Changes to a helical minibinder against ribosome-binding factor A

The surface the binder covers on ribosome-binding factor A (RbfA), here the protein from a Clostridia bacterium, is a greasy strip with a charged rim. Helix and strand residues supply the oily middle, while acidic and basic side chains sit around it. RbfA is a bacterial protein that helps the small ribosomal subunit mature. No laboratory measurements went into this page: the structures, and every statement about binding, are computer predictions.

Target, RbfA: MPNIDRVNSELQKHISEIIMHELRDPRLCGILTVIEVRTTNDLSYARVHVSYYGDEDKRKAVFDALKSSVNYIRRLLKTRVLLRNIPTLQIVEDTSAEYSVRISKIIDEATKNLKDDENI
Starting binder, 91 residues: NEIEREIKYLQREVEELLKEAKEIKKNHKKYRKVAKLLIQALNLLRNILEQLKRSKDFDPKFALNVLKNVAKKVEAIKKLVKRIKKKIASQ

In silico complex, binder last:
């Protein structure tokens, strides 16, 4: 069985590095966080959930730049990760929560799991 | 400056907590799920701190607000790690 959680973590790491170090589009600004990557089991497709924190007036331009960079990002991934197939990437704007709220939800889940163990 | 000092301090805290969470994940199966969640949150926090470090073009007020939020999350994770370690020691 392919370990999809490991694939998602590997892609999240390398996509984050590429966005930070390799994209030169001047529209990119603010804090861009790859929150998670959700890859199909056959490795054909991956949704890349990105949150943006910064000047709201620039949000559209930032995501337009990211979306226009998808093929370049995928090309770099082919040389950086050891996968049988590098999925086609879709940038998904995470508009429901900024990075802080997302991290708080993870911490709350961890807290709940620890409390549930105590009650049994 | 103060922002740079705070970034370095929080980076050190995050790396120490990552070490502790990874040890818990490896050596204490009962807490493996909780440790995985903490590692996930810590990796996100590490990335945010690195972005602040690499770009000095951020407005200082914006950077301080991000650091304040990161510090709160680091403190919350630190309390959970302490709680898990206390439970492990009492076994």
């Amino acid at each position: 069985m392919p370990n999809i959680d490991r694939v998602n973590s590997e892609l999240q790491k390398h996509i984050s590095e590429i966005i930070m170090h390799e994209l030169r589009d001047p529209r990119l600004c603010g804090i861009l966080t790859v929150i998670e990557v959700r890859t199909t089991n056959d490795l054909s497709y991956a949704r890349v959930h990105v949150s943006y924190y910064g000047d709201e007036d620039k949000r559209k331009a930032v995501f337009d730049a990211l979306k226009s960079s998808v093929n370049y990002i995928r090309r770099l991934l082919k040389t950086r990760v050891l996968l049988r197939n590098i999925p086609t990437l879709q940038i998904v704007e995470d508009t429901s929560a900024e990075y802080s709220v997302r991290i708080s939800k993870i911490i709350d889940e961890a807290t709940k799991n620890l409390k549930d163990d105590e009650n049994i | 400056n103060e922002i740079e000092r705070e970034i370095k301090y929080l980076q050190r805290e995050v790396e120490e907590l990552l070490k502790e969470a990874k040890e818990i994940k490896k050596n204490h199966k009962k807490y493996r799920k909780v440790a995985k969640l903490l590692i996930q949150a810590l990796n996100l926090l590490r990335n945010i701190l690195e972005q602040l470090k690499r770009s000095k073009d951020f407005d200082p007020k914006f950077a301080l607000n991000v650091l304040k939020n990161v510090a709160k999350k680091v403190e919350a994770i630190k309390k959970l790690v302490k709680r898990i370690k206390k439970k492990i020691a009492s076994q």

The binder used its second and third helices and the loop before the second. In the starting model, binder L37, Q40, A41, L44 and L45 on helix 2 lay over the target's I103, I106 and A110. Further along, I48, Q51 and F58 reached the target's I31 and its surroundings. On helix 3, K73, A76 and I77 met the target's I107, and R83 and K87 paired with its acidic E118. The starting design was the first reference, and each variant below was compared with the reference of its moment.

So, the Q51R and F58Y variant versus the reference: it was predicted to bind worse, and the reference stayed. Binder Q51, on helix 2, had touched the target's M20 and I31 and hydrogen-bonded to the backbone of L32. R51 instead formed a salt bridge with D94 and sat near R38, another positive charge. F58, at the end of the same helix, had covered G30 and I31, but Y58 held no steady contact. The whole binder shifted, and I48, E50 and R54 lost contacts too. Repulsion between R51 and the target's R38 may have contributed.

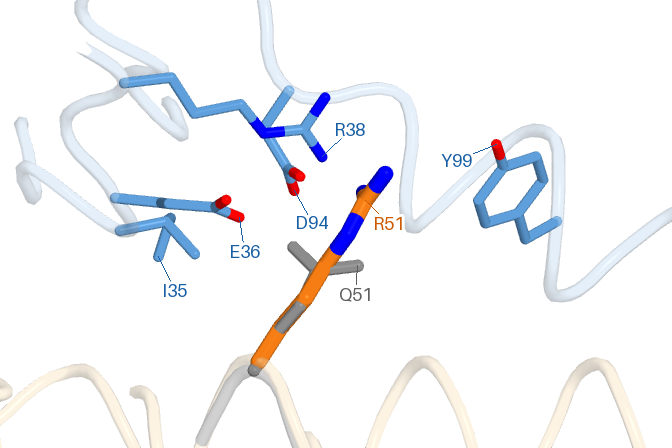
Q51R, with the old binder laid onto the new pose (old side chain gray, new one orange, target residues blue), near the target's I35, E36, R38, D94 and Y99. Throughout, dashed lines are the polar contacts of just the one model drawn; the description keeps to bonds found in a majority of the models.

Under F62Q, K73E and I77T, all on helix 3, predicted binding was about the same, and the reference was kept. F62 had rested on the target's I31, Y53 and G54, whereas Q62 held nothing steadily. E73 kept the old lysine's contacts with I103, S104 and I107 and its hydrogen bond to S104, but gave up S100. T77 only grazed I107, which I77 had covered. Binder F58 picked up Y53, which may have made up for part of the loss, though the contacts do not really account for a level result.

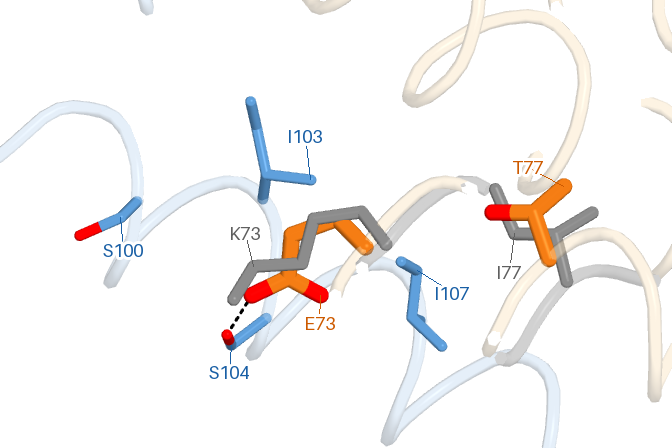
K73E and I77T beside the target's S100, I103, S104 and I107.

If the binder was given K30H, R54M, N65Q and I84T, it was predicted to bind better, and all four changes were carried into a new reference. In the loop, H30 stayed against the target's D117 but without the lysine's salt bridge. M54, on helix 2, kept R54's contacts with M20 and H21 and dropped a hydrogen bond to H21. On helix 3, Q65 lost N65's hydrogen bond to Y53, and T84 touched L114 less than I84 had. Elsewhere, L38 gained A110 and N69 gained a hydrogen bond to Y99. An oily methionine plausibly suits M20 better than a charged arginine, but the contacts alone do not explain the gain, and no single change can claim it.

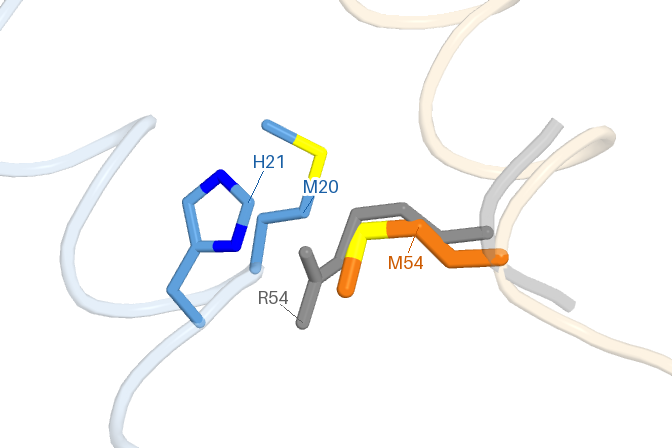
R54M beside the target's M20 and H21.

With K73H and R83E applied, binding was presumably maintained at about the same level, and the reference did not change. H73 still hydrogen-bonded to S100, now also to its backbone, and still lay on the target's I103, S104 and I107, though the hydrogen bond to S104 was gone. E83, near the end of helix 3, kept R83's contact with L114 but lost the salt bridge with E118. N69 also let go of Y99. An acid near the acidic E118 would be expected to cost something, so the level result may hide opposing effects.

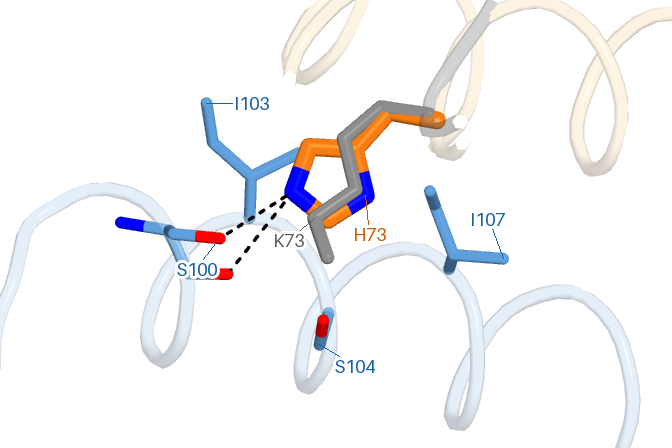
K73H beside the target's S100, I103, S104 and I107.

L45F, N69S and R83K, when placed in the reference, were predicted to shift binding unfavorably, and they were not kept. F45 still covered the target's I103, and K83 held both L114 and the salt bridge with E118, just as R83 had. S69, on helix 3, only skimmed Y99 and S100, where N69 had hydrogen-bonded to Y99. A41 also lost I106, and K73 lost I103 and its hydrogen bond to S100. The shorter serine probably could not replace asparagine's reach, but the three changes were never separated.

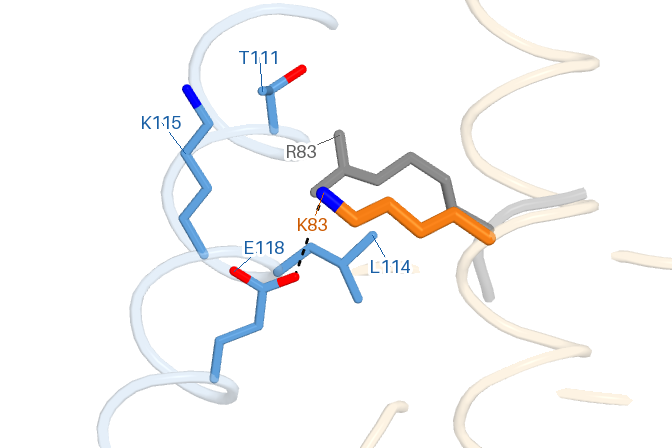
R83K beside the target's T111, L114, K115 and E118.

The likely effect of L37Y and F58Q was that predicted binding got weaker, and the reference remained. Y37, on helix 2, kept all of L37's partners on the target: I106, E109 and A110. Q58 lost F58's contacts with G30 and I31. Binder F62 moved onto G30 and V66 onto Y99, without rescuing the predicted result. A polar glutamine is a poor match for the oily I31, which may be part of the reason.

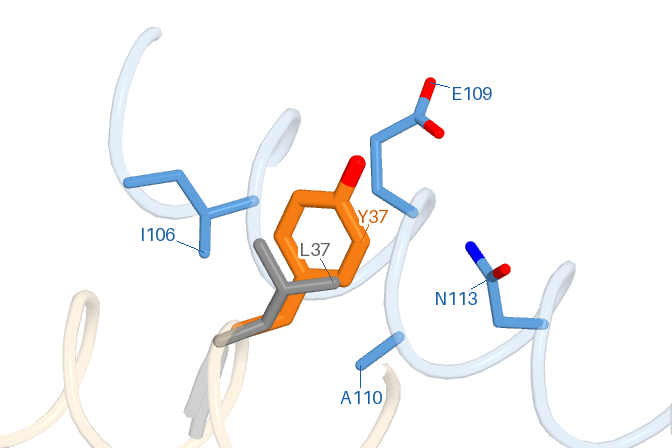
L37Y beside the target's I106, E109, A110 and N113.

So, the A41G and F62Y variant versus the reference: it was predicted to bind worse, and the reference stood. A41, on helix 2, had sat on the target's I106, which G41 scarcely reached. Y62 left I31, Y53 and G54, where F62 had been, and met D55 instead. L44 gained R102 and V66 gained Y99, but L37 lost I106 and K73 lost S100. Thinner oily cover over I106 is a likely contributor.

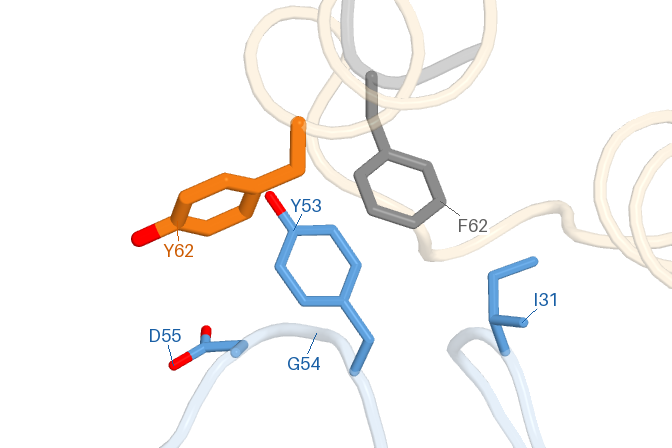
F62Y beside the target's I31, Y53, G54 and D55.

Under Q51K and Q65E, predicted binding was far worse, and neither change was kept. K51 still touched the target's I31 but lost M20 and the hydrogen bond to the backbone of L32 that Q51 had made. E65, on helix 3, grazed Y53 as lightly as Q65 had. N69 lost its hydrogen bond to Y99. A charged lysine is probably less at ease beside M20 and I31 than a neutral glutamine, though that hardly explains so large a drop.

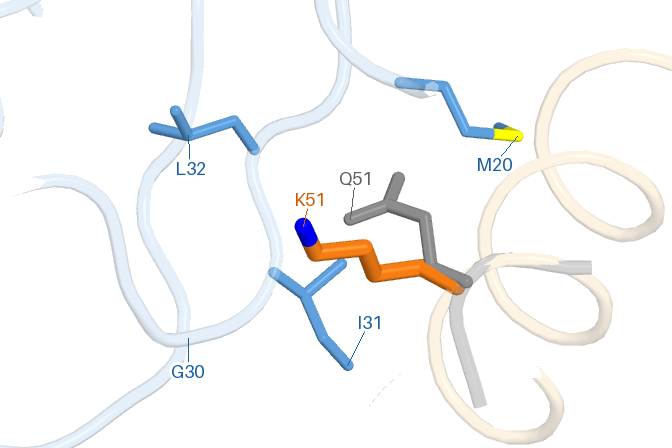
Q51K beside the target's M20, G30, I31 and L32.

If the binder was given L45G, F58I and K87Y, it was predicted to bind far worse, so the reference carried on unchanged. G45 hardly reached the target's I103, which L45 had covered, and I58 met I31 only in passing. Y87, near the end of helix 3, kept L114 and E118 and hydrogen-bonded to E118, but lost K87's hydrogen bond to the backbone of L114. Q51 gained L32, while K73 lost its hydrogen bond to S100. Trimming two oily side chains together probably hurt, but the share of each is unknown.

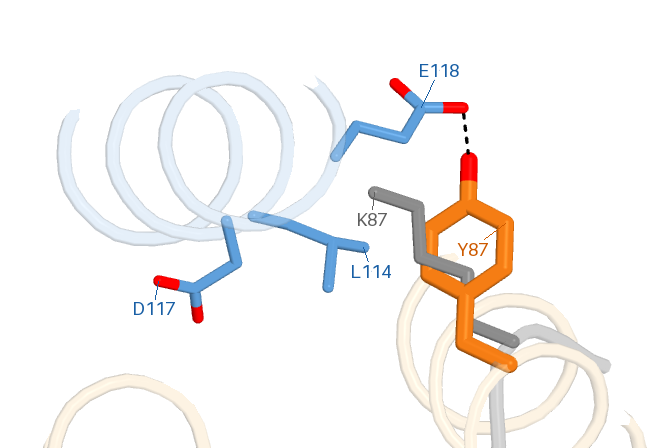
K87Y beside the target's L114, D117 and E118.

With L37A, N69Y, R83F and K87N applied, binding was presumably much reduced, and the reference was retained. A37 only lightly met the target's I106 and A110, and lost E109. Y69 gained ground, lying on Y99, S100 and I103 and hydrogen-bonding to the backbone of S100. F83 touched L114 and E118 but could not form R83's salt bridge, and N87 lost K87's contacts with both. K33 lost N113, and K73 lost S100. Removing two positive charges near E118 plausibly outweighed what Y69 added.

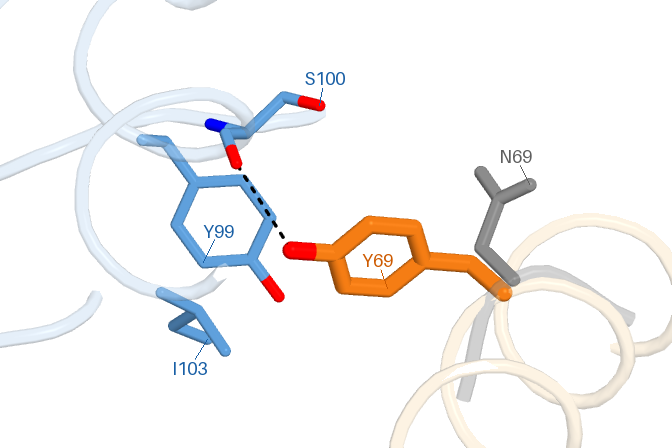
N69Y beside the target's Y99, S100 and I103.

Y31H, Q40V, A41S and F58H, when placed in the reference, were predicted to shift binding unfavorably, and none was adopted. H31, in the loop, only brushed the target's L114 and D117, where Y31 had rested on L114. V40 made little of I106, while S41 held it as A41 had. H58 lost G30 and I31, though F62 moved onto G30. L38 also lost A110, and K73 its hydrogen bond to S100. Less aromatic and oily surface at L114 and I31 may explain some of it.

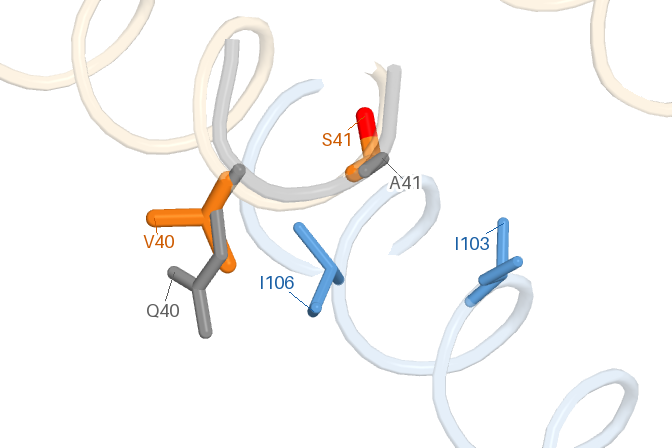
A41S and Q40V beside the target's I103 and I106.

The likely effect of K33R, Q40R and K73H was that predicted binding got stronger, and the three together became part of the reference. R33, at the start of helix 2, kept K33's contact with the target's N113, and added a hydrogen bond to it and a salt bridge with E109. R40 stayed on I106 as Q40 had, while gaining a salt bridge with E36 and a hydrogen bond to the backbone of I35. H73 largely kept K73's neighbors, S100, I103, S104 and I107. N69 lost Y99. The new salt bridges with E36 and E109 are the likeliest reason, though the set was not split.

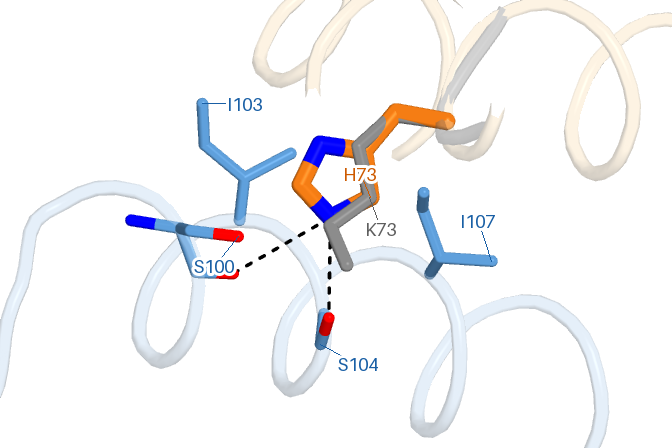
K73H beside the target's S100, I103, S104 and I107.

So, the L52A and K82E variant versus the reference: it was predicted to bind better, and both changes were carried forward. L52, on helix 2, had touched the target's I31, and A52 touched nothing steadily. Position 82, on helix 3, met no target residue before or after. L44 gained E36, but R40 now also sat near the positive R38 and R102, and I48, E50 and Q51 lost contacts with I31 or M20. The contacts do not explain this gain.

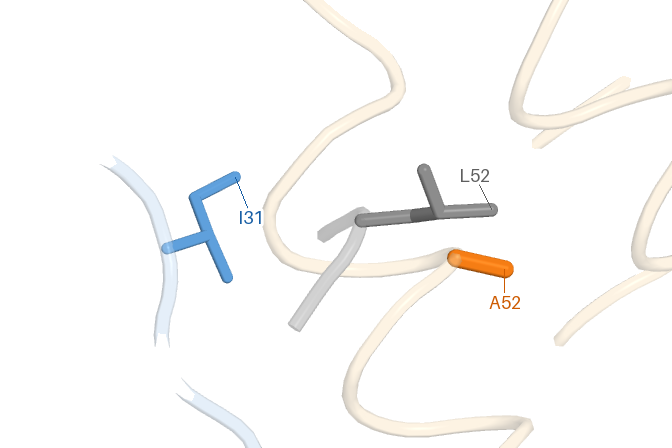
L52A beside the target's I31.

Under Y31W, L37H and R83F, predicted binding was far worse, and the reference was unaffected. Before the change, Y31 lay on the target's L114, L37 on I106, E109 and A110, and R83 on L114 with a salt bridge to E118. The variant's structure could not be predicted with confidence, so its new contacts cannot be described. A polar histidine replacing leucine against I106, and the loss of a charge facing E118, are both plausible costs.

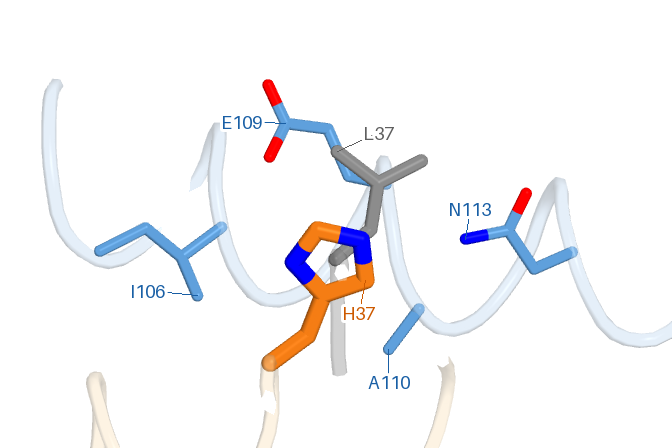
L37H beside the target's I106, E109, A110 and N113.

If the binder was given R40E, Q51K and M54S, it was predicted to bind far worse, and the reference held. E40 exchanged R40's salt bridge with the target's E36 for one with R102, still touching I106. K51 lost the contact with T33 and the hydrogen bonds to S51 and Y99 that Q51 made in this reference. S54 lost I31, which M54 had covered. The binder shifted, L44 moved from E36 to Y99 and R102, and N47 lost a hydrogen bond to Q12. A negative charge near E36 is a likely part of the trouble.

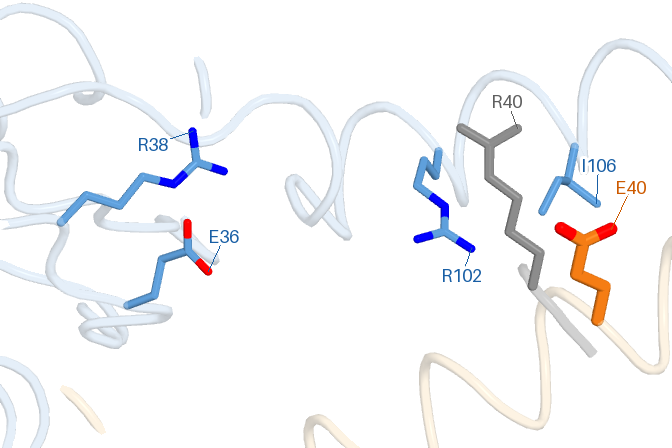
R40E beside the target's E36, R38, R102 and I106.

With L37N and L80Y applied, binding was presumably much reduced, and the reference was left alone. N37 kept only A110 of L37's contacts, losing I106 and E109. Y80, on helix 3, added contacts with A110 and L114 to L80's contact with T111, plus hydrogen bonds to the backbone of A110 and T111. Elsewhere, R33 lost its salt bridge with E109, V34 lost N113, and N47 lost Q12. A polar asparagine is a poor partner for the oily I106, and Y80's added contacts did not make up the difference.

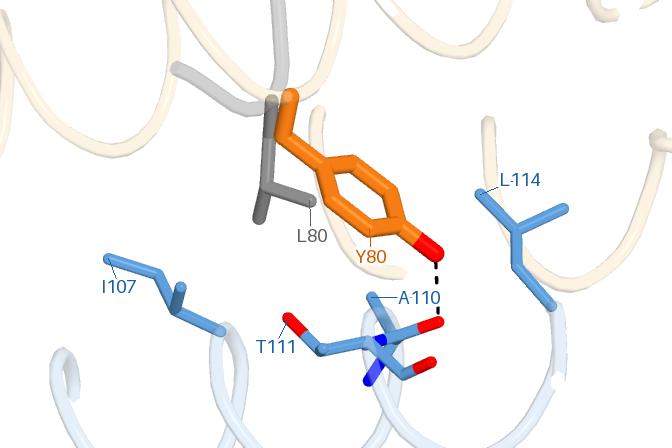
L80Y beside the target's I107, A110, T111 and L114.

R33K, F58V and H73L, when placed in the reference, were predicted to shift binding strongly in the unfavorable direction, and were dropped. K33 touched the target's N113 but lost R33's salt bridge with E109. V58 still covered I31 and added G30. L73 kept I103 but not S104 or I107. R40 lost its salt bridge with E36, and L38 lost A110, while M54 and F62 gained contacts. The lost pairings with two acids probably weighed most.

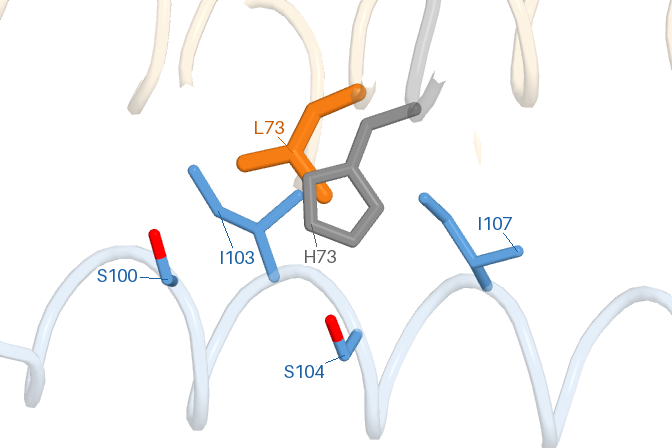
H73L beside the target's S100, I103, S104 and I107.

The likely effect of H30R, R40Q and Q65D was that predicted binding got much weaker, and the reference was not replaced. R30 stayed beside the target's D117, as H30 had, and position 65 held no steady contact before or after. Q40 lost everything R40 had touched, including E36 and I106. The binder shifted, and N47 lost hydrogen bonds to Q12 and the backbone of I35, while Y31 gained one to D117. Neutral glutamine cannot form a salt bridge with E36, which may explain part of the drop.

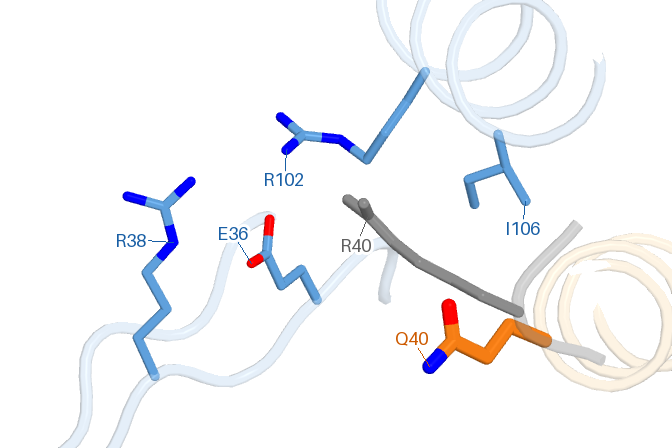
R40Q beside the target's E36, R38, R102 and I106.

So, the H30K, R40Q and L45I variant versus the reference: it was predicted to bind far worse, and the reference remained in place. K30 formed a salt bridge with the target's D117, where H30 had only made contact. I45 covered I103 as L45 had. Q40 kept I106 but again lost E36, and again the binder shifted and N47 lost Q12 and I35. Losing the charge pair at E36 is the most evident cost, though R40Q was not tested alone.

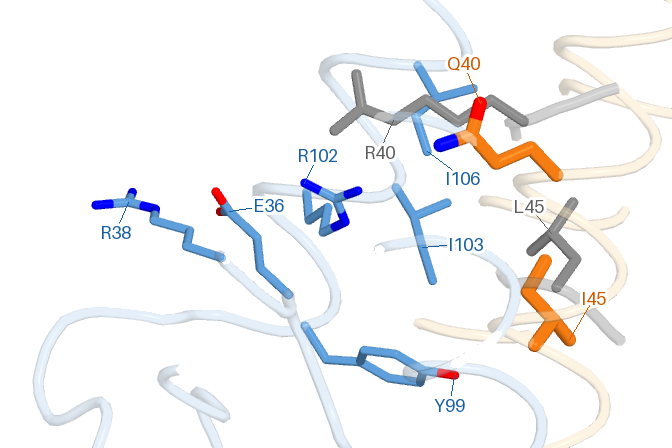
R40Q and L45I beside the target's E36, R38, Y99, R102, I103 and I106.

The best design overall was therefore the reference formed when L52A and K82E joined the earlier changes. It was predicted to bind far better than the starting binder, and its modelled interface is confident.

Final binder: NEIEREIKYLQREVEELLKEAKEIKKNHKHYRRVAKLLIRALNLLRNILEQAKMSKDFDPKFALQVLKNVAKHVEAIKKLVERTKKKIASQ

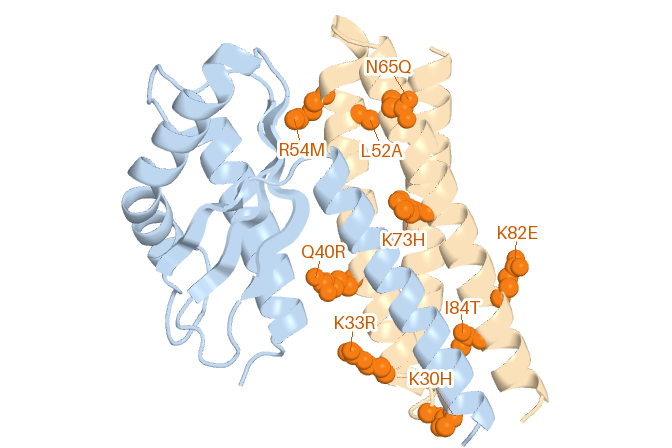
The whole final complex, with the target in pale blue, the binder in pale orange and the side chains that differ from the start shown as orange spheres.

What this target wants, as far as the predictions go, is an oily helix face edged with well-placed charge. Binder position 37 should stay leucine: tyrosine, alanine, histidine and asparagine all came in losing variants, though always with other changes. Position 45, over the target's I103, favors leucine on the same terms, and alanine at 41 fared better than glycine or serine. Phenylalanine at 58 is favored near I31, since every replacement came in a losing set, even valine, which kept that contact.

Charge should answer the target's acids. Arginine at 40 can pair with E36 and arginine at 33 with E109; glutamate or glutamine in place of that arginine at 40 came with large predicted losses, despite R40's closeness to R38 and R102. Near E118, a positive charge at 83 and 87 looks sensible, and phenylalanine at 83 appeared only in badly losing sets. Glutamate at 83 was tolerated alongside K73H, so that rule is not strict. At 51, neutral glutamine is the safer choice, as arginine and lysine both came in losing variants.

Some positions are more forgiving. Histidine at 73 appeared in a level variant and an improved one, and glutamate there was also tolerated, but leucine came in a losing set. Methionine at 54 is favored over serine with similar caution. The gain with L52A and K82E is a reminder that contacts do not explain everything. Because changes were made in groups, these are preferences to test one at a time, not settled rules.